# Engineering a nanobody against Elongin-A

Elongin-A is a subunit of the transcription elongation factor elongin. The site addressed here is a mostly helical surface near the C-terminal end of the target sequence, which may represent a single domain.

Target sequence: MMRRDQIRAHKRPTPTLVDLCVQKVIHNVRYLGNVGSFDQHMLEQILPHCTADQLMHVEKSTKGRDLSPVTDKLWKKFFEKQFGTNSTDEVIKRMKEKRVSFRWMQLFESLMGK

Starting nanobody: QVQLVESGGGLVQAGGSLRLSCAASGFPLSRGDTYWYRQAPGKEREWVAAIYSSDGSTRYADSVKGRFTISRDNAKNTVYLQMNSLKPEDTAVYYCNVEFKLPFGIVLPYWGQGTQVTVSA

A model of the two together, with the target as the first chain:
Amino acid sequence: MMRRDQIRAHKRPTPTLVDLCVQKVIHNVRYLGNVGSFDQHMLEQILPHCTADQLMHVEKSTKGRDLSPVTDKLWKKFFEKQFGTNSTDEVIKRMKEKRVSFRWMQLFESLMGK
Amino acid sequence: QVQLVESGGGLVQAGGSLRLSCAASGFPLSRGDTYWYRQAPGKEREWVAAIYSSDGSTRYADSVKGRFTISRDNAKNTVYLQMNSLKPEDTAVYYCNVEFKLPFGIVLPYWGQGTQVTVSA
Repeated sequence: MMRRDQIRAHKRPTPTLVDLCVQKVIHNVRYLGNVGSFDQHMLEQILPHCTADQLMHVEKSTKGRDLSPVTDKLWKKFFEKQFGTNSTDEVIKRMKEKRVSFRWMQLFESLMGK
Repeated sequence: QVQLVESGGGLVQAGGSLRLSCAASGFPLSRGDTYWYRQAPGKEREWVAAIYSSDGSTRYADSVKGRFTISRDNAKNTVYLQMNSLKPEDTAVYYCNVEFKLPFGIVLPYWGQGTQVTVSA
């Protein structure tokens, strides 16, 4: 007779309706604009799939909500990919020395221009 | 991935001319201050010329004034150094350097690998 815990170890979780909706949005991420109504869980799953240009469009299209709690780490990754680890570390070091902070999106915009 | 690639160096007779290029990828050169430096064998690297992003103004070391011209082509994302009336003392490896100024006095420098210029007597 098989034990109950052996049977449970072979089961995979069933995706929720929210999980299926998130996958559909990810598939269509290039059409994203205003995400002000999205909860943080959905943003954390969806927004990492954006390119830098797509994420900038989302940031500009979303009014009345600060997305930086989710997006600032994504902008740091974009900055590091573009400008290198050494430049990223220098920015972090100088922010600490000067006792300032700024969002990585702002730094990315200032260097890429236009 | 920011990258600077210098080209246009070579061997030239005294009195001749060369045009060096610094082609950038991964960022717009119009957003940074661009410098040319040179280093002769056994000597310290020395500044030669600058073009500034703020107003496009140019500056030159006294040793090259009137002979060298720095310029920028934003469409090609390239900075040039036109070198005329070349002298043997201009013999050096020429380096392109770009500095990006961020808020709060943060400056990010990037360097090319250099291009050799040799001026024979």

Residues are numbered sequentially along each chain, not by an antibody scheme. All structures were predicted, and every binding outcome was computed from them rather than measured.

Initially, the nanobody's N-terminus and CDR1 backbone hydrogen-bonded to target Q82, while CDR3 laid hydrophobic side chains against target residues including V91, F102, L107 and L111. In each round, a script changed the parent, meaning the best design so far. Changes always refer to the nanobody.

## Round 1: G105→D

With G105→D in place, predicted binding stayed level. The CDR3 glycine had grazed target R94, whereas the aspartate formed a salt bridge with target K98. Exposed ion pairs often repay little more than the cost of displacing water, which may explain the result. The parent was retained.

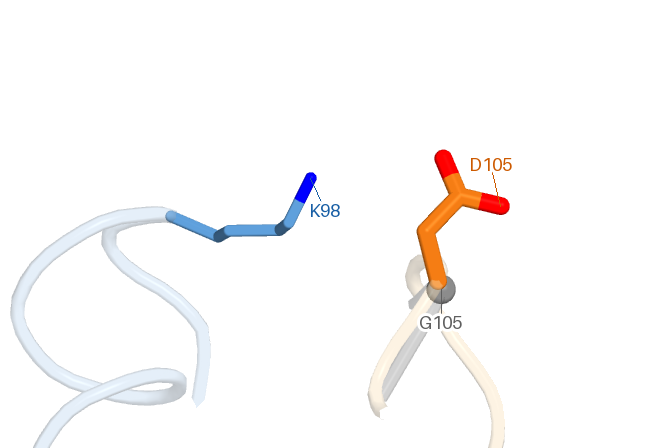
G105→D beside target K98, with the old side chain gray, the new one orange and target residues blue. In every panel, a dashed line is a polar contact in that particular model; the text goes by what most predictions agree on, which may be fewer bonds.

## Round 2: F104→G

Versus the parent, F104→G was predicted to bind better. The phenylalanine had rested against target V100 and F102, while glycine only brushed target K98 and F102. However, neighboring nanobody P103 gained contact with target L107. Glycine's small size and backbone freedom may have let CDR3 settle more favorably. This design became the parent.

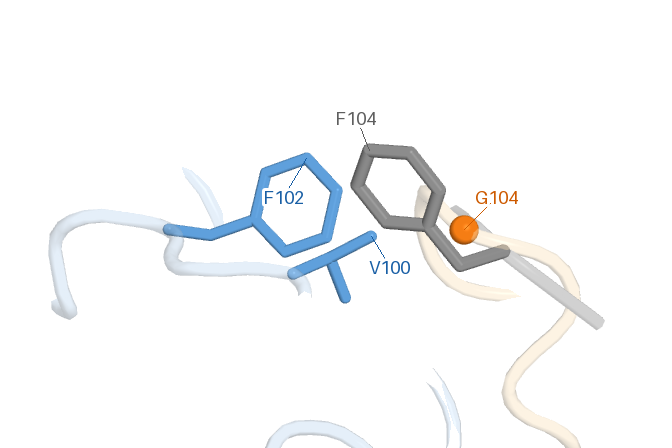
F104→G with target V100 and F102.

## Round 3: L102→F

Swapping in L102→F gave a far weaker predicted binder. The leucine had nestled against target L107 and L111. Phenylalanine kept both and reached target S110, but nanobody P103 lost target L107. Although contacts appeared elsewhere too, the ring probably fitted this hydrophobic patch less well. Leucine stayed.

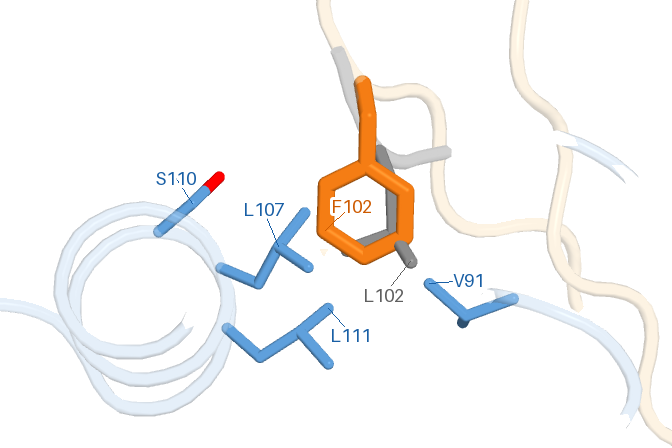
L102→F with target V91, L107, S110 and L111.

## Round 4: G26→S and L102→V

With G26→S and L102→V in place, predicted binding fell sharply. Serine preserved the CDR1 backbone hydrogen bond to target Q82, and valine still met target L107 and L111, so the contacts offered little explanation. The shorter valine may have filled the space poorly, but its effect could not be separated from the serine's. Neither was kept.

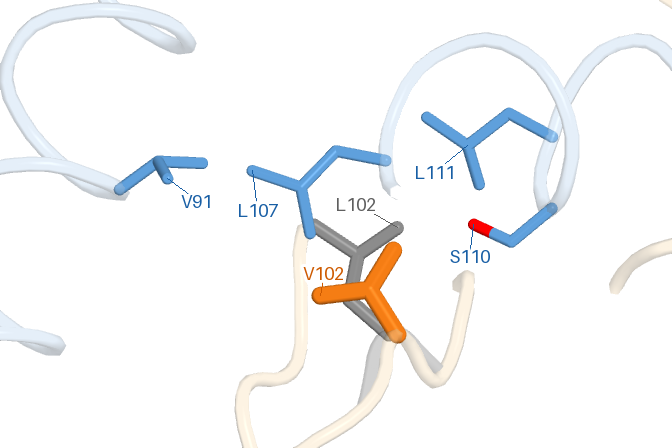
L102→V with target V91, L107, S110 and L111.

## Round 5: Y110→I

Versus the parent, Y110→I was predicted to bind about equally well. The tyrosine's hydrogen bond to target S87 disappeared, and isoleucine made only glancing contact with target F83. Meanwhile, nanobody V2 gained packing against target Q82, and nanobody L102 against target V91. Either these compensated or the bond contributed little. Tyrosine was retained.

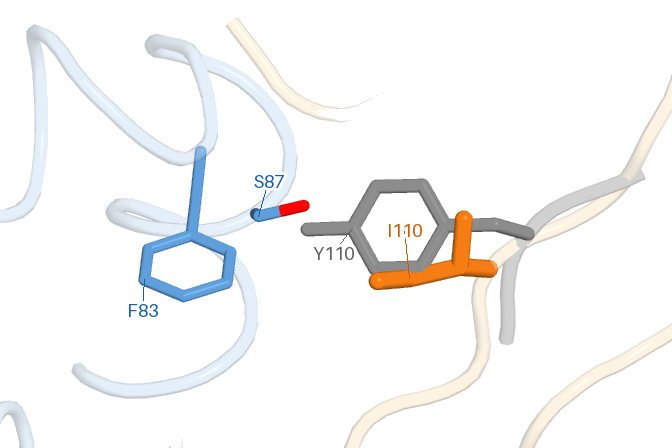
Y110→I with target F83 and S87.

## Round 6: L102→I

Swapping in L102→I weakened predicted binding. Isoleucine touched target L107 and L111 as leucine had, but nanobody P103 again lost target L107. Isoleucine is just as large and similarly hydrophobic but branches closer to the backbone, suggesting that this position was sensitive to shape. The parent stood.

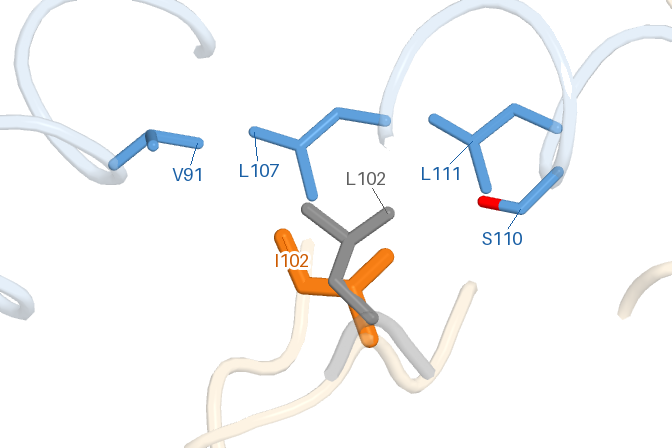
L102→I with target V91, L107, S110 and L111.

## Round 7: R31→P and L102→Y

With R31→P and L102→Y in place, predicted binding dropped steeply, and the nanobody could not be placed reliably. In the parent, R31 had hydrogen-bonded to the backbone of target S110 and lain against target G113. Proline cannot donate such a bond, while tyrosine brought a ring and a hydroxyl to the position facing target L107 and L111. Either could have been responsible, and both were discarded.

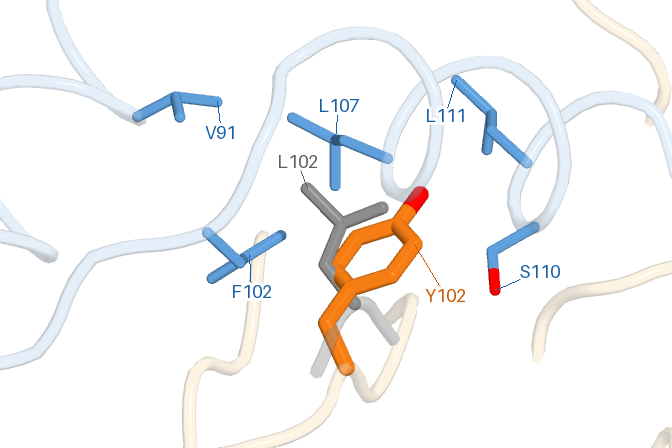
L102→Y with target V91, F102, L107, S110 and L111.

## Round 8: D33→N and V107→R

Versus the parent, the design with D33→N and V107→R was predicted to bind equally well. Position 33 in CDR1 had no consistent target contact with either residue. In CDR3, valine had also stayed clear, and arginine only skimmed target R94. Nanobody Y110 gained packing against target F83, without evident benefit. The pair was not carried forward.

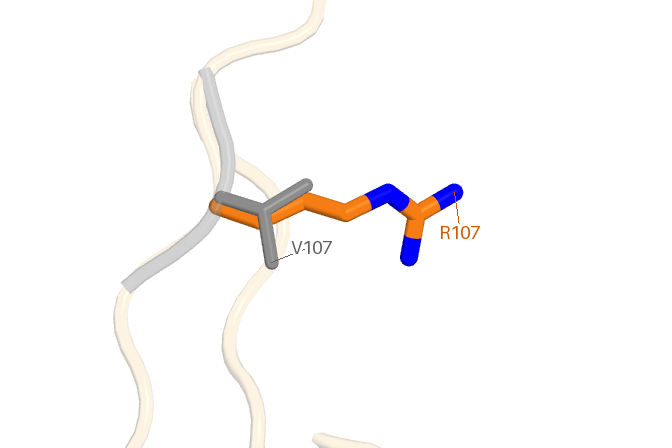
V107→R, with no target residue close enough to be drawn.

## Round 9: D33→N

Swapping in D33→N alone left an equally good predicted binder. Neither aspartate nor asparagine engaged the target steadily, so the charge here seemed unimportant. This also suggested that V107→R had done little in the preceding round. The parent remained.

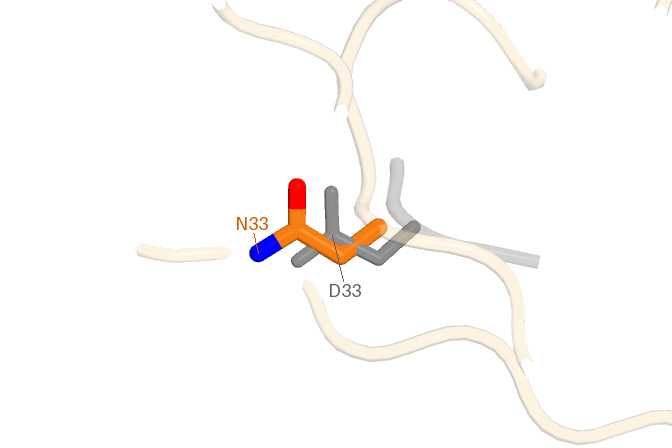
D33→N, with no target residue near enough to be shown.

## Round 10: L108→V

With L108→V in place, predicted binding fell. Leucine had spanned target S87, E90 and V91 along one helix, but valine reached only S87. Nanobody Y110 also lost its hydrogen bond to that serine. New contacts elsewhere in CDR3 did not compensate, suggesting that leucine's reach mattered. It was kept.

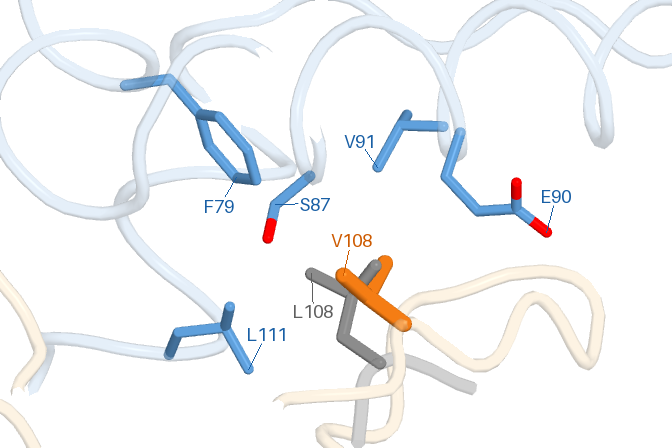
L108→V with target F79, S87, E90, V91 and L111.

## Round 11: F27→E and G104→D

Versus the parent, the design with F27→E and G104→D was predicted to bind far worse, and its position on the target was uncertain. Nanobody F27 had lightly touched target F83 and M112, and G104 had lain near target K98 and F102. Both changes put negative charge near hydrophobic surface, and one also removed a flexible glycine. Their effects could not be told apart, and neither was adopted.

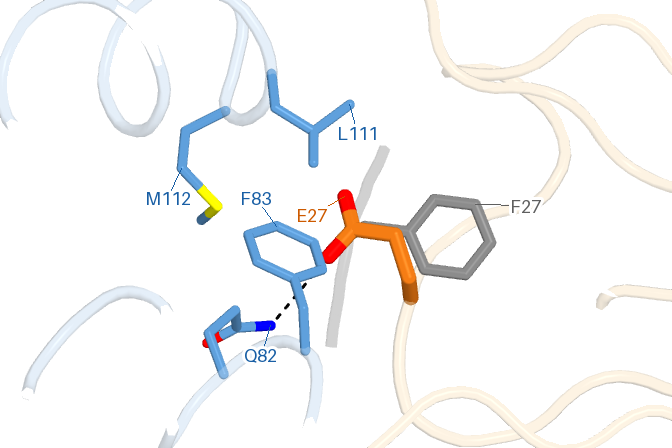
F27→E with target Q82, F83, L111 and M112.

## Round 12: G105→D

Swapping in G105→D, now alongside G104, left predicted binding about the same. Glycine and aspartate both merely brushed target K98, and the salt bridge of round 1 did not form. A nearby opposite charge evidently did not guarantee a useful pairing. The parent was unchanged.

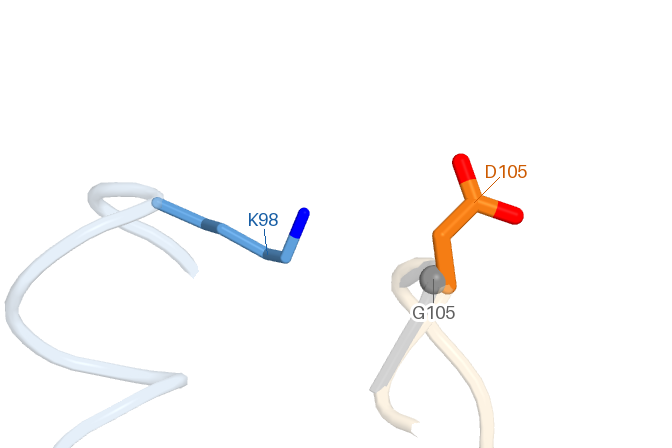
G105→D beside target K98.

## Round 13: P103→Y

With P103→Y in place, predicted binding declined. Proline had sat against target F102 and L107. Tyrosine kept the former but exchanged the latter for the polar target residues Q106 and S110, while nanobody I106 gained target V91. Losing the leucine contact, or proline's restraint on the loop, may have outweighed these additions. Proline stayed.

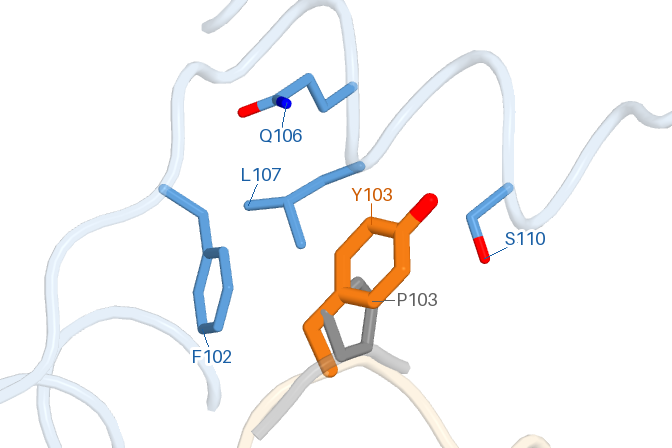
P103→Y with target F102, Q106, L107 and S110.

## Round 14: F100→M

Versus the parent, F100→M was predicted to bind better. Phenylalanine had packed against target L111, whereas methionine contacted both L111 and target F83. Nanobody P103 also gained target S110. A flexible, unbranched side chain could plausibly follow this hydrophobic surface more closely than a rigid ring. This design became the parent.

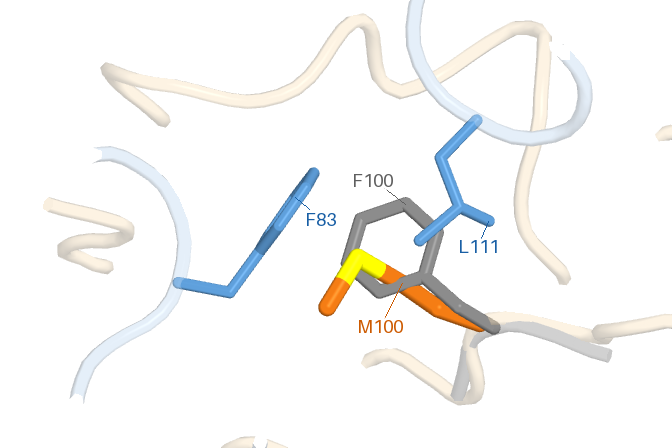
F100→M with target F83 and L111.

## Round 15: V107→R and P109→Q

Swapping in V107→R and P109→Q produced a stronger predicted binder. Neither original residue had steadily contacted the target. Arginine now just reached target E90, glutamine remained out of contact, and nanobody I106 gained target V91.

These small differences did not clearly explain the gain. Charge attraction or an altered loop conformation might have helped, but V107→R had shown no benefit in round 8, in a different parent, and P109→Q had not been tested alone. Both were carried forward.

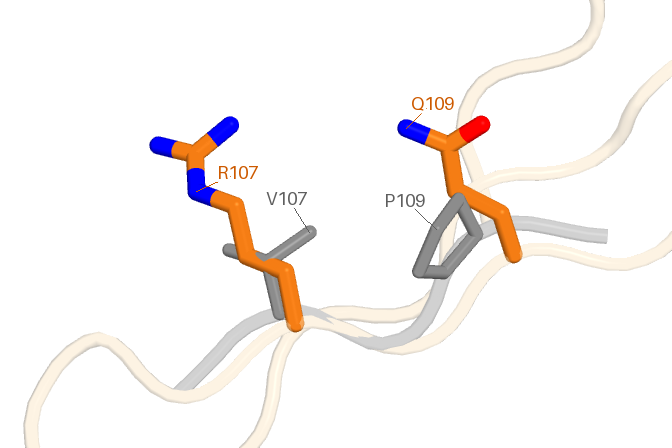
V107→R and P109→Q, with no target residue close enough to be drawn.

## Round 16: M100→F and R107→V

With the reversions M100→F and R107→V in place, predicted binding fell. Phenylalanine kept target L111 but lost target F83, while valine grazed target E90 much as arginine had. Nanobody F27, R31 and P103 also lost contacts with target L111, G113 and S110, respectively. This agreed with the advantage of methionine in round 14, although the arginine's share remained unknown. The parent was retained.

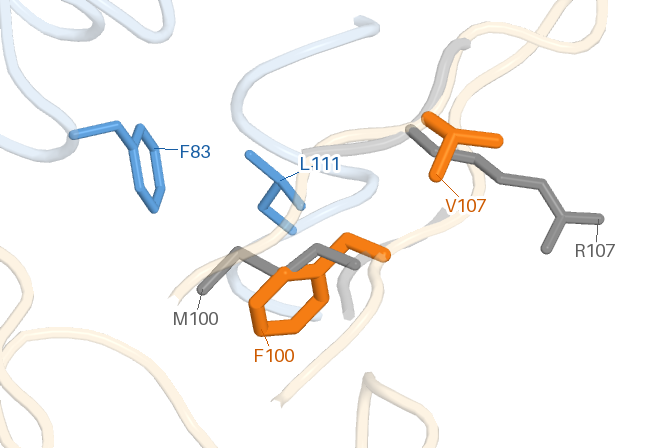
M100→F and R107→V with target F83 and L111.

## Round 17: G104→Q

Versus the parent, G104→Q was predicted to bind worse. Where glycine had made only faint contact, glutamine packed against target V100 and F102 and formed a backbone hydrogen bond with target K98. Yet nanobody R31 lost its bond to the target G113 backbone, P103 lost target S110, and I106 lost target V91. As with phenylalanine, a side chain here seemed to gain local contact at its neighbors' expense. Glycine stayed.

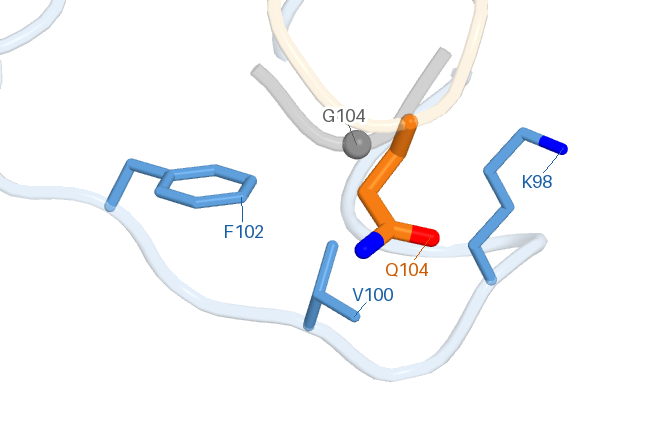
G104→Q with target K98, V100 and F102.

## Round 18: G105→D

Swapping in G105→D on this parent again gave an equally good predicted binder. Aspartate, like glycine, made only marginal contact with target K98, so the position appeared to tolerate the charge without profiting from it. The change was not adopted.

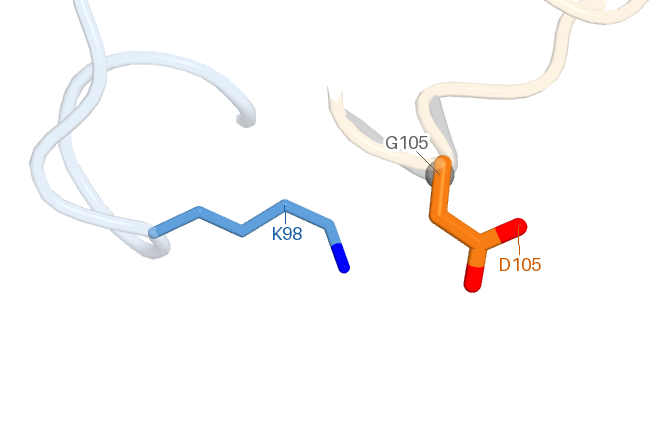
G105→D next to target K98.

## The resulting design

The best design came from round 15 and carried F100→M, F104→G, V107→R and P109→Q. It was predicted to bind far better than the starting nanobody, with a confidently modelled interface.

Final sequence: QVQLVESGGGLVQAGGSLRLSCAASGFPLSRGDTYWYRQAPGKEREWVAAIYSSDGSTRYADSVKGRFTISRDNAKNTVYLQMNSLKPEDTAVYYCNVEMKLPGGIRLQYWGQGTQVTVSA

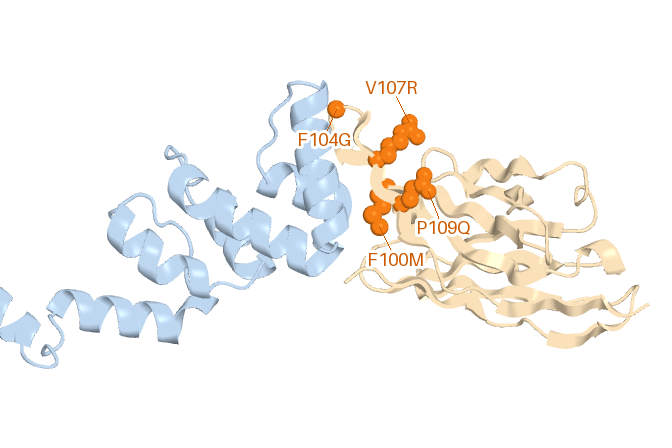
The whole final complex, with the target pale blue, the nanobody pale orange and side chains that differ from the start as orange spheres.

## What the target wants from a binder

The predictions favored closely fitting, largely aliphatic side chains along CDR3. Nanobody M100 bridged target F83 and L111, L102 met target L107 and L111, and P103 lay against target F102, L107 and S110. Nanobody L108 covered target S87, E90 and V91, while I106, which was never varied, touched target V91, R94, M95 and K98. Glycine was preferred at nanobody position 104, apparently because it let the other residues settle.

Around this core, nanobody V2 and G26 made backbone hydrogen bonds with target Q82, F27 rested against target L111, and R31 bonded to the backbone of target S110, L111 and G113. Nanobody Y110 bonded to target S87 and the F83 backbone, although isoleucine did about as well in an earlier parent. Nanobody R107 and Q109 were favored as a pair, while the changes tried at positions 33 and 105 made little difference.

The predictions argued against aromatic rings at nanobody positions 100, 102 and 103, β-branched residues at 102 and 108, and bulky side chains at 104. Proline at 31 and acidic residues at 27 and 104 were suspect, but appeared only in combinations. Overall, the models favored changes that let the whole loop fit over those that merely added a local contact.